# Reading an antibody interface on YgiN, change by change

An arginine on one of the target's helices stands out at this site, with a salt bridge and packing contacts from the starting antibody converging on it. The target is the quinol monooxygenase YgiN from Burkholderiales, and the binder is an antibody Fv.

Target: MGKTTMVRYKTHPGHAARNAELIAQVFAALARDRPAGIRYLVLRAEDGLSFTHVATLEDGLPVHPLTSLPEFQAFVADIRTRCEVPPEQTGAEVLGRYPA

Starting design: VH: QVQLVQSGAEVKKPGSSVKVSCKASGGSFSKSPYGWVRQAPGQGLEWVGSVLAMKGTTNYARKFQGRVTITADKSSNIAYMELTSLRFEDTAVYYCARERVEFIGGVPVEGSNYMAVWGQGTTVTVSS VL: QSALTQPPSASGSPGQSVTISCTGTYNDIEESSFVSWYQQHAGKVPKLMIFEDSKRESGVPDRFSGSKSGNTASLTVSGLQAEDEADYYCSSYDKSEKSTVFGGGTKLTVL

The predicted pose of the binder on its target:
């Protein structure tokens, strides 16, 4: 597996539904375009407000598969205005995946 | 080490134009926004606008809209600010600054910018 | 239209602490914007001191600290030294204007 990035944030209560809608549009675009070399998981915690994104990219990709997606651009552009706790981006190592 | 070196002082007449250059050395030019800030004599800092060199995307302060053009030349690592229809109140030191910005998945986060490295400033004097 | 209000001056004696405030017009600072702080010595270029409300830029002494509460950001200079005498500017983002905004500046005098 390539490089894994983890992004965590918490939305304001009034913005969680809009945030989830924007995420759904990103995944619809991924299903449409089917870019290679990415595994992408987005979780909403049981509090309904906390979100975790985990993306693993293969090494050597010429471009980030999400960067050119208009739906992803729309998701990122105003993310801070939706957040009570701003996004924190960290690198991560995948220790395991089941099934592979 | 990022350094920003600006073009020299300019004396201009009202109604003319000025184009200030800002050459960046060190670091990655294309992935950073470049901001322009001016300071009139004895006054505070005033934001003029910015450009993201990679995309050529610009934002301008409303008071300069229509008179300012900010560009970036990736081949030479030079950012430019051109101000037209100069007035006496445009007399100021014009600074360029290399900004840091948060990116998520290669997309810039709006409002995450701050001005990490500043050029030496270019004095523009508008005088008849 | 957003404005960031700073006191025009502040002063203290060596070794004291001084706090400079930066207040937004509406909820500009509280709701969505990081605040940064810049130092400018007389005749010199501005220098980044604090970013993302409270993070110190590399090489900035830890006697400089930033904080934010409600719609007000604060820069505190503890253990005041003569070289801290300078102008200080806060800066934030105005979402409605898609613009960076600077405060009017505070002249800090060391007595």
């Amino acid at each position: 597996m390539g490089k894994t990035t983890m992004v965590r944030y918490k939305t304001h209560p009034g913005h969680a539904a809009r945030n989830a809608e924007l995420i759904a549009q990103v995944f619809a675009a991924l299903a449409r375009d089917r870019p290679a070399g990415i595994r992408y998981l987005v979780l909403r915690a049981e509090d309904g407000l906390s979100f975790t994104h985990v993306a693993t990219l293969e090494d050597g990709l010429p471009v980030h598969p999400l960067t050119s997606l208009p739906e992803f651009q729309a998701f990122v552009a105003d993310i801070r205005t939706r957040c009570e706790v701003p996004p924190e981006q960290t690198g991560a190592e995948v220790l395991g995946r089941y099934p592979a | 080490q990022v350094q920003l070196v600006q073009s020299g002082a300019e004396v201009k007449k009202p109604g003319s134009s000025v184009k200030v250059s800002c050459k960046a050395s060190g670091g990655s030019f294309s992935k950073s926004p470049y901001g322009w800030v001016r300071q009139a004599p004895g006054q505070g800092l005033e934001w003029v606008g910015s450009v993201l060199a990679m995309k050529g995307t610009t934002n301008y302060a409303r008071k300069f809209q229509g008179r300012v053009t900010i560009t970036a030349d990736k081949s030479s690592n030079i950012a430019y600010m051109e101000l037209t229809s100069l007035r006496f109140e445009d007399t100021a030191v014009y600074y360029c600054a290399r900004e840091r910005v948060e990116f998520i998945g290669g997309v810039p986060v709006e409002g995450s910018n701050y001005m990490a490295v500043w050029g030496q400033g270019t004095t523009v004097t508008v005088s008849s | 239209q957003s404005a960031l209000t700073q006191p025009p001056s502040a002063s203290g004696s060596p070794g004291q602490s001084v706090t400079i405030s930066c207040t937004g017009t509406y909820n500009d600072i509280e709701e969505s914007s990081f605040v940064s702080w810049y130092q400018q010595h007389a005749g010199k270029v501005p220098k980044l001191m604090i970013f993302e409300d409270s993070k110190r830029e590399s090489g900035v002494p830890d006697r400089f600290s930033g904080s934010k509460s409600g719609n007000t950001a604060s820069l505190t200079v503890s253990g005041l030294q003569a070289e801290d005498e300078a102008d200080y500017y806060c800066s934030s983002y105005d979402k409605s204007e898609k613009s960076t905004v600077f405060g009017g500046g505070t002249k800090l005098t060391v007595l």

All structures and outcomes here come from a model, so treat them as plausible predictions that no experiment has checked. Numbering runs sequentially along each chain, not by an antibody scheme. Binder residues are marked heavy or light, and unmarked residues belong to the target.

The arginine is Arg80, which pairs with heavy Glu102 and touches heavy Val109, heavy Ser112 and light Phe34. Heavy CDR-H3 supplies most of the interface, reaching along the helix and across to Thr67 and Gln89. Each round is compared with the template, meaning the best design so far.

## Round 1: heavy M54I

Heavy Met54, in CDR-H2, has no stable contact with the target. With M54I, the complex is predicted to hold together about as before, so the template stays. Isoleucine makes no contact either, which probably explains why this hydrophobic swap matters so little.

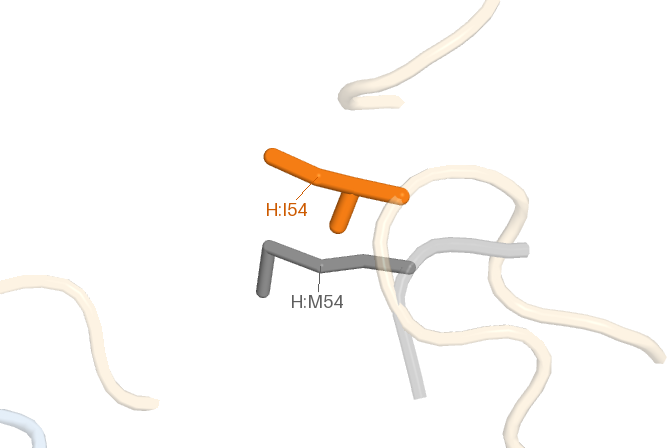
Heavy M54I has no target residue near enough to draw; close-ups show old side chains in gray, new ones in orange and target residues in blue. Each close-up shows one of several predicted models, with close polar atoms joined by dashes; some don't hold up in repeat predictions, and the text doesn't count them.

## Round 2: heavy G111P

Heavy Gly111 lies in CDR-H3 without a lasting contact of its own. Summary for G111P: a large predicted setback, and it is dropped. The model finds no convincing bound arrangement. Proline restricts the backbone and removes its NH, so the loop may need a shape that glycine allows.

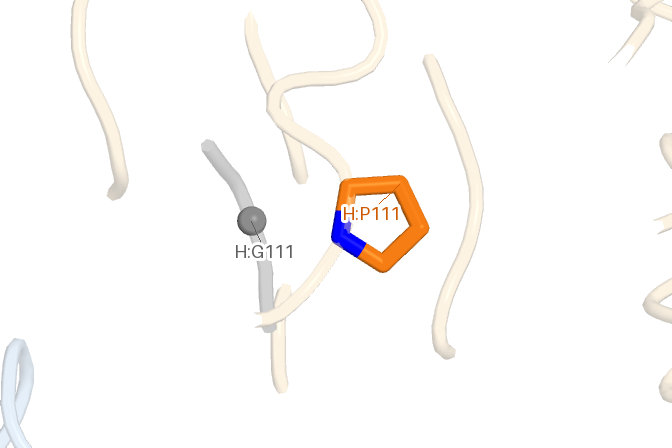
Heavy G111P is laid onto the earlier design's pose, with no target residue close enough to show.

## Round 3: heavy P33A

Heavy Pro33, in CDR-H1, does not engage the target. In the model, the P33A variant seems to bind more strongly, and it becomes the template. Alanine adds no contact, and heavy Val109 and heavy Ser112 actually lose their packing against Arg80. The contacts don't explain the gain, though a freer CDR-H1 backbone might.

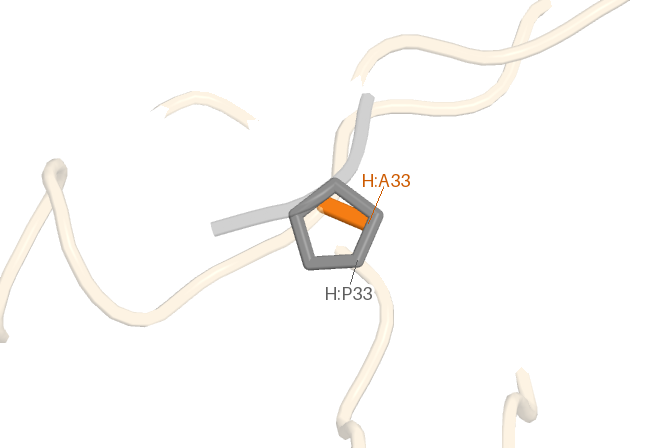
Heavy P33A is shown with no target residue in drawing range.

## Round 4: heavy G105Y

Heavy Gly105, in CDR-H3, hydrogen-bonds to Thr67 through its backbone. Computed for G105Y: essentially unaltered binding, so glycine stays. Tyrosine keeps that bond, adds one to the Thr5 backbone, and packs against Thr5, Val7, Ala55, Leu66 and Phe72. This largely hydrophobic pocket can take a ring, but the cost of fitting it may cancel the benefit.

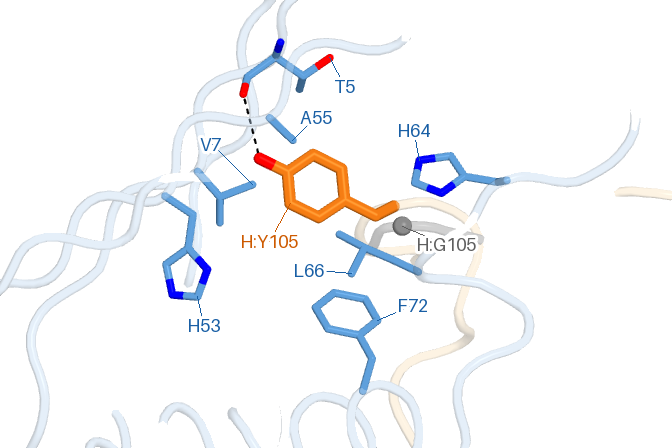
Heavy G105Y is shown with target Thr5, Val7, Ala55, Leu66 and Phe72 among its neighbors.

## Round 5: light E31D + K95S

Light Glu31, in CDR-L1, grazes Thr81, while light Lys95, in CDR-L3, forms a salt bridge with Asp78. On evaluation, the pair helps predicted binding, and both changes enter the template.

The shorter aspartate brushes His12, and the serine gives up the salt bridge. Meanwhile, heavy Glu102 pairs with Arg80 and heavy Val109 packs against it again. Better seating around the arginine may outweigh the lost charge pair, but neither change can be credited alone.

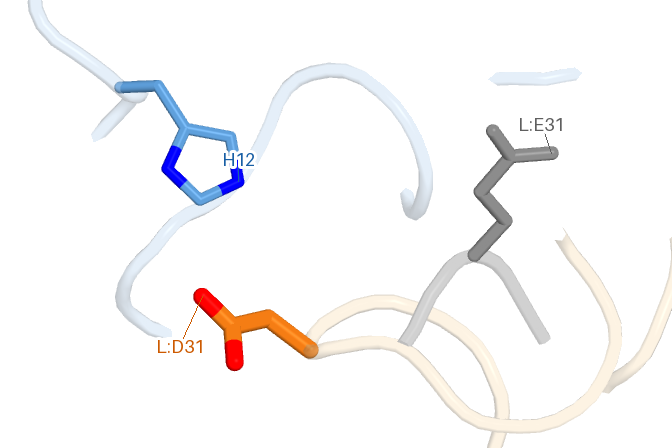
Light E31D is shown near target His12, with the old binder laid onto the new pose.

## Round 6: heavy G106T

Heavy Gly106, in CDR-H3, only skims Thr67. With G106T installed, the design is expected to be a far inferior binder, and it is set aside. No reliable pose emerges. A beta-branched side chain may crowd this stretch of loop or disfavor its backbone angles.

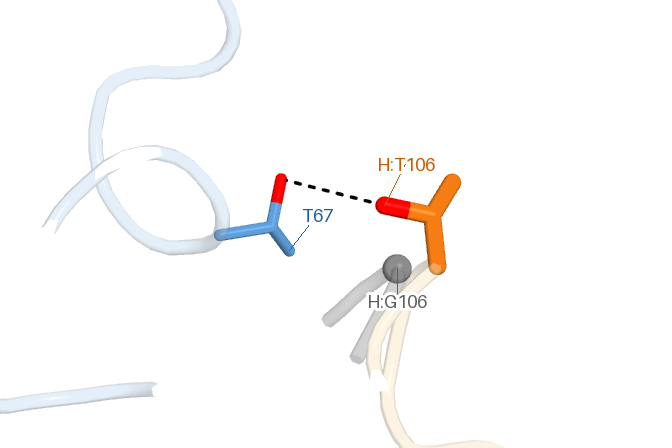
Heavy G106T is shown beside target Thr67.

## Round 7: heavy M54I + light S32P

Heavy Met54 still has no partner, while light Ser32, in CDR-L1, rests against Thr81. Owing to these changes, the modelled complex strengthens, and both are carried forward.

Neither new residue holds a contact. M54I was neutral on an earlier template, which points tentatively to the proline, perhaps through stiffening CDR-L1. That change is not tested alone, however.

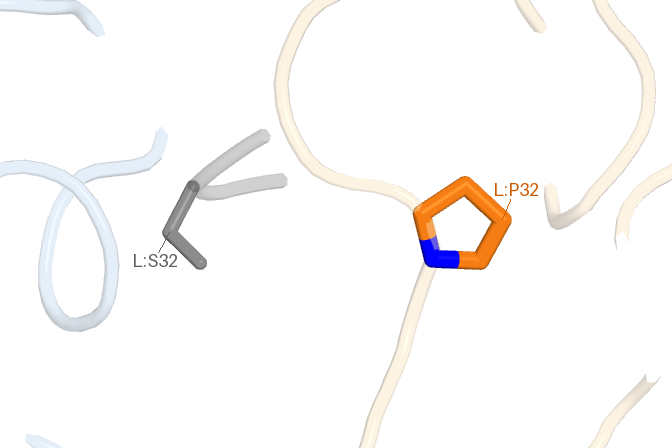
Light S32P is shown with the old binder laid onto the new pose and no target residue near enough to draw.

## Round 8: heavy G105L + P108V

Heavy Gly105 bonds to Thr67, and heavy Pro108, also in CDR-H3, lightly touches Val76 and Ala77. Summary for the pair: a major predicted setback, leaving the template unchanged. The model cannot place this variant with confidence. Leucine may fit poorly, or the loop may depend on its proline for shape; this round cannot separate the two.

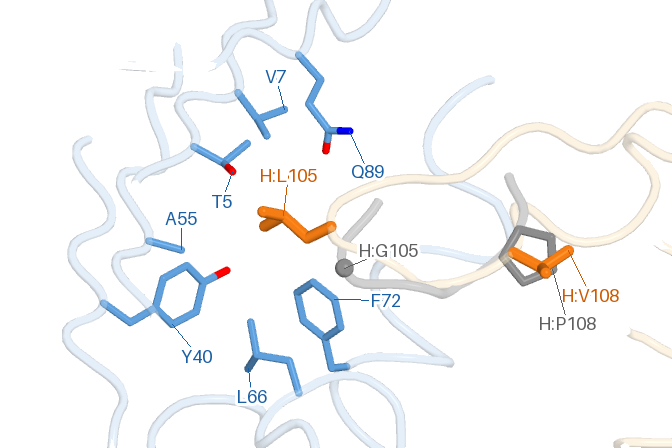
Heavy G105L + P108V is shown with target residues including Val7, Tyr40, Leu66, Phe72 and Gln89.

## Round 9: heavy F103Y

Heavy Phe103, in CDR-H3, makes a backbone hydrogen bond to Gln89. The F103Y variant appears, by prediction, to bind more strongly, and it takes over as the template. The bond persists, the new hydroxyl finds no target partner, and heavy Val109 loses contact with Ile79. Nothing here accounts for the gain, although a more polar ring might suit its surroundings better.

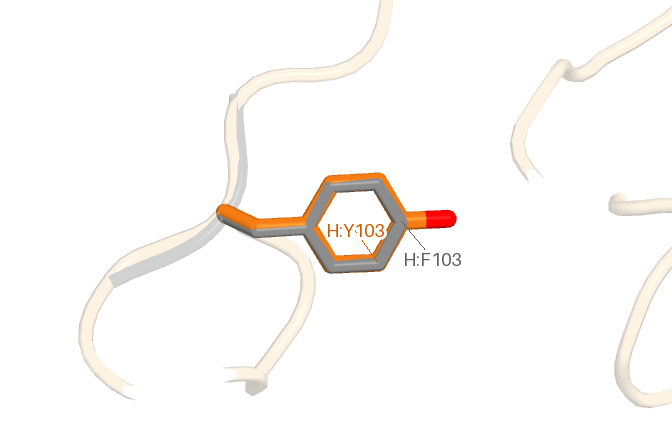
Heavy F103Y is shown without target residues, as none lies close enough.

## Round 10: heavy V109M + G111P

In this template, heavy Val109 packs against Arg80 and heavy Gly111 makes a backbone hydrogen bond to it. Computed for the pair: weaker binding, so neither is kept.

Methionine reaches Ile79, Arg80 and Pro87, but proline merely grazes Arg80. The backbone bond to Gln89 also passes from heavy Tyr103 to heavy Gly105, suggesting a shifted loop. Given round 2, proline is the likelier culprit.

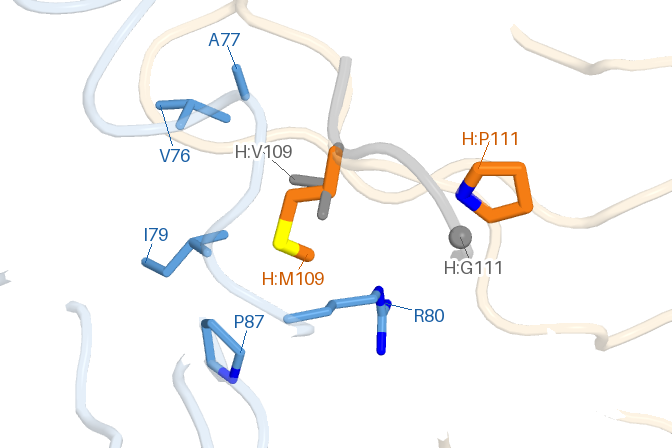
Heavy V109M + G111P is shown with target Val76, Ala77, Ile79, Arg80 and Pro87.

## Round 11: heavy R100K + G111P

Heavy Arg100, early in CDR-H3, has no regular target contact, while heavy Gly111 bonds to Arg80. When evaluated, this combination badly hurts predicted binding and is discarded.

Lysine stays uninvolved, and proline leans on Thr81 instead of bonding to Arg80. Heavy Glu102 loses its salt bridge, heavy Glu110 stops packing on Ala77, and the Gln89 bond again moves to heavy Gly105. Fresh packing on Ile79 does not compensate. Every variant with this proline has fared worse, though lysine may contribute here.

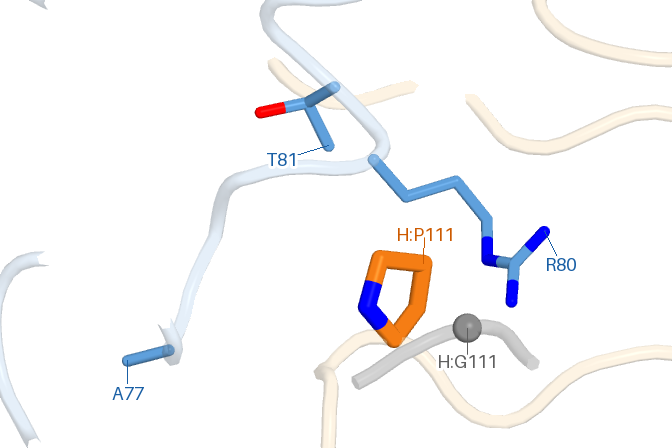
Heavy G111P is shown with target Ala77, Arg80 and Thr81.

## Round 12: heavy E99D + G105Y

Heavy Glu99, at the base of CDR-H3, has no steady partner on the target, and heavy Gly105 bonds to Thr67. With both changes installed, expect a roughly equivalent binder, so the template stands.

Aspartate makes no contact. Tyrosine fills the pocket again, adding His64 and a backbone bond to Gln89, and packing on Ile79 grows. But Arg80 loses its contacts with heavy Glu102, heavy Ser112 and heavy Tyr114. It looks like an even trade between pocket and arginine.

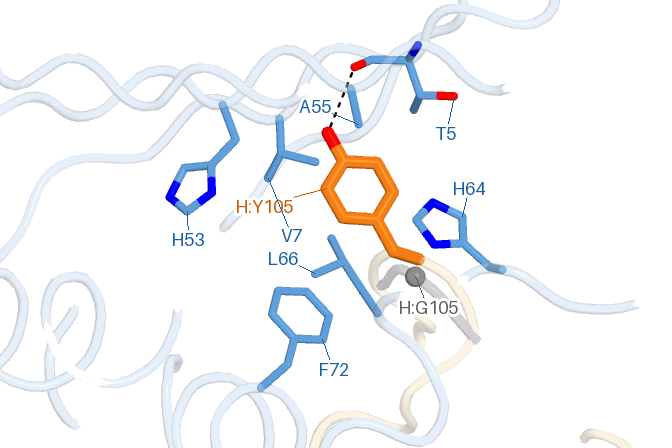
Heavy G105Y is shown with target residues including Thr5, Val7, His64, Leu66 and Phe72.

## Round 13: heavy G105Y + light E57P

The Thr67-bonded heavy Gly105 changes together with light Glu57, a CDR-L2 residue with no persistent contact. Owing to this pair, the predicted complex weakens sharply, and both changes are dropped.

Tyrosine sits as in round 12, and proline touches nothing. Arg80 loses hydrogen bonds with heavy Gly111 and heavy Tyr114, and light Phe34 leaves Glu84. Since G105Y alone was neutral on an earlier template, I suspect the proline, which may distort CDR-L2.

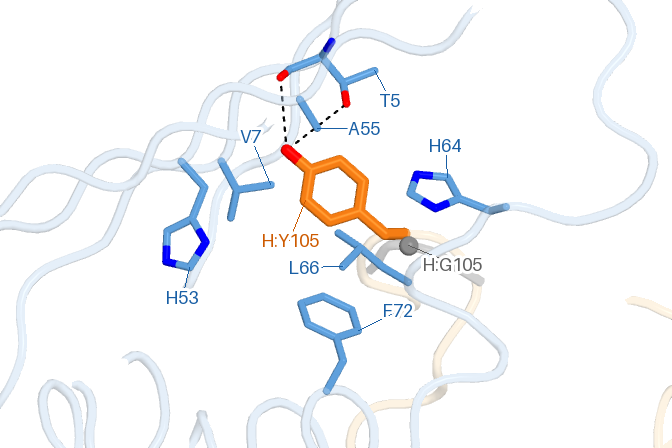
Heavy G105Y is drawn among target Thr5, Val7, His53, Ala55, His64, Leu66 and Phe72.

## Round 14: heavy G105F + V109S

Heavy Gly105 bonds to Thr67, and heavy Val109 lies against Arg80. Summary for G105F + V109S: a predicted setback, so neither is adopted.

Phenylalanine enters the pocket, reaching Tyr40 and His53 too, but its backbone bonds to Gln89 instead of Thr67. Serine still touches Arg80, with less nonpolar surface to offer. Heavy Glu102 and heavy Tyr114 release Arg80, and heavy Tyr103 releases Gln89. Either change could be responsible.

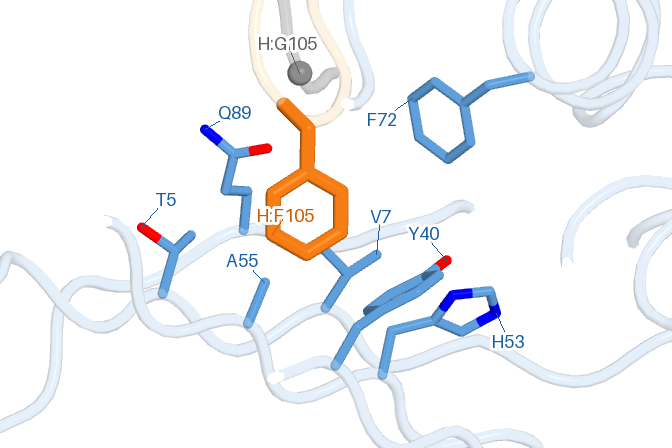
Heavy G105F is shown with target residues including Val7, Tyr40, His53, Phe72 and Gln89.

## Round 15: heavy G105Y + V109M

The same residues change, heavy Gly105 at Thr67 and heavy Val109 at Arg80. The model suggests that this variant binds less strongly than the template, which is retained.

Tyrosine occupies the pocket and methionine spans Ile79, Arg80 and Pro87. Yet heavy Glu102 loses its salt bridge and heavy Tyr103 its bond to Gln89. Two larger side chains may displace the loop, and methionine here has now appeared in two weaker variants, though never alone.

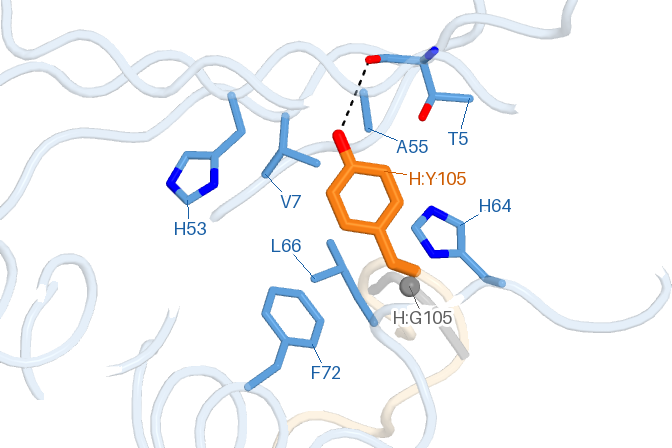
Heavy G105Y is shown near target Thr5, Val7, Ala55, His64, Leu66 and Phe72.

## What this target wants

The best design is the round 9 template, predicted to bind far better than the start, with a confidently modelled interface. It carries heavy P33A + M54I + F103Y and light E31D + S32P + K95S.

Final design: VH: QVQLVQSGAEVKKPGSSVKVSCKASGGSFSKSAYGWVRQAPGQGLEWVGSVLAIKGTTNYARKFQGRVTITADKSSNIAYMELTSLRFEDTAVYYCARERVEYIGGVPVEGSNYMAVWGQGTTVTVSS VL: QSALTQPPSASGSPGQSVTISCTGTYNDIEDPSFVSWYQQHAGKVPKLMIFEDSKRESGVPDRFSGSKSGNTASLTVSGLQAEDEADYYCSSYDSSEKSTVFGGGTKLTVL

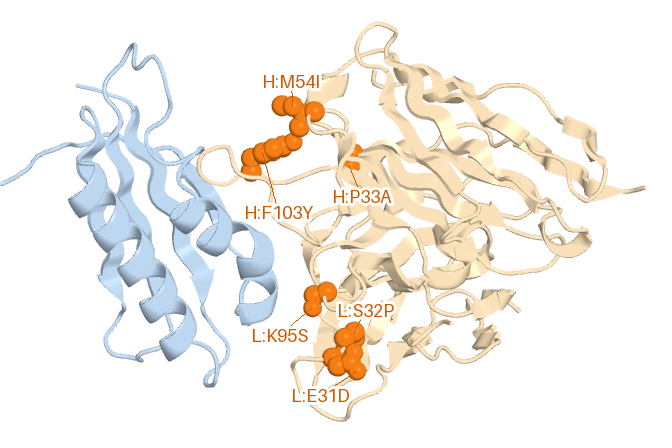
The final complex shows the target in pale blue, the binder in pale orange and side chains that differ from the start as orange spheres.

The predictions favor surrounding Arg80. Acidic heavy Glu102 and light Glu52 form salt bridges with it, heavy Tyr114 and the heavy Gly111 backbone supply hydrogen bonds, and heavy Val109, heavy Ser112 and light Phe34 pack against it. Light Phe34 also covers Cys83, Glu84 and Pro86, while light Ile29 and light Glu30 meet His12, the latter also bonding to His15.

Branched hydrophobic side chains suit the neighboring surface: heavy Ile104 lies on Val7, Val76 and Pro87, and heavy Val107 on Thr67, Phe72, Gln73 and Val76. Backbone bonds from heavy Tyr103 to Gln89, heavy Gly105 to Thr67 and heavy Glu110 to Ala77 hold the loop in place.

The predictions also favor keeping glycine at heavy 106 and 111, and avoiding proline at 111 especially. Tyrosine at heavy 105 is tolerated but brings no gain, and no variant replacing heavy Val109 or heavy Pro108 matches its template. The modelled gains come from changes that make little direct contact through their side chains, so extra packing is a poor guide here, particularly when it disturbs the contacts at Arg80 and Gln89.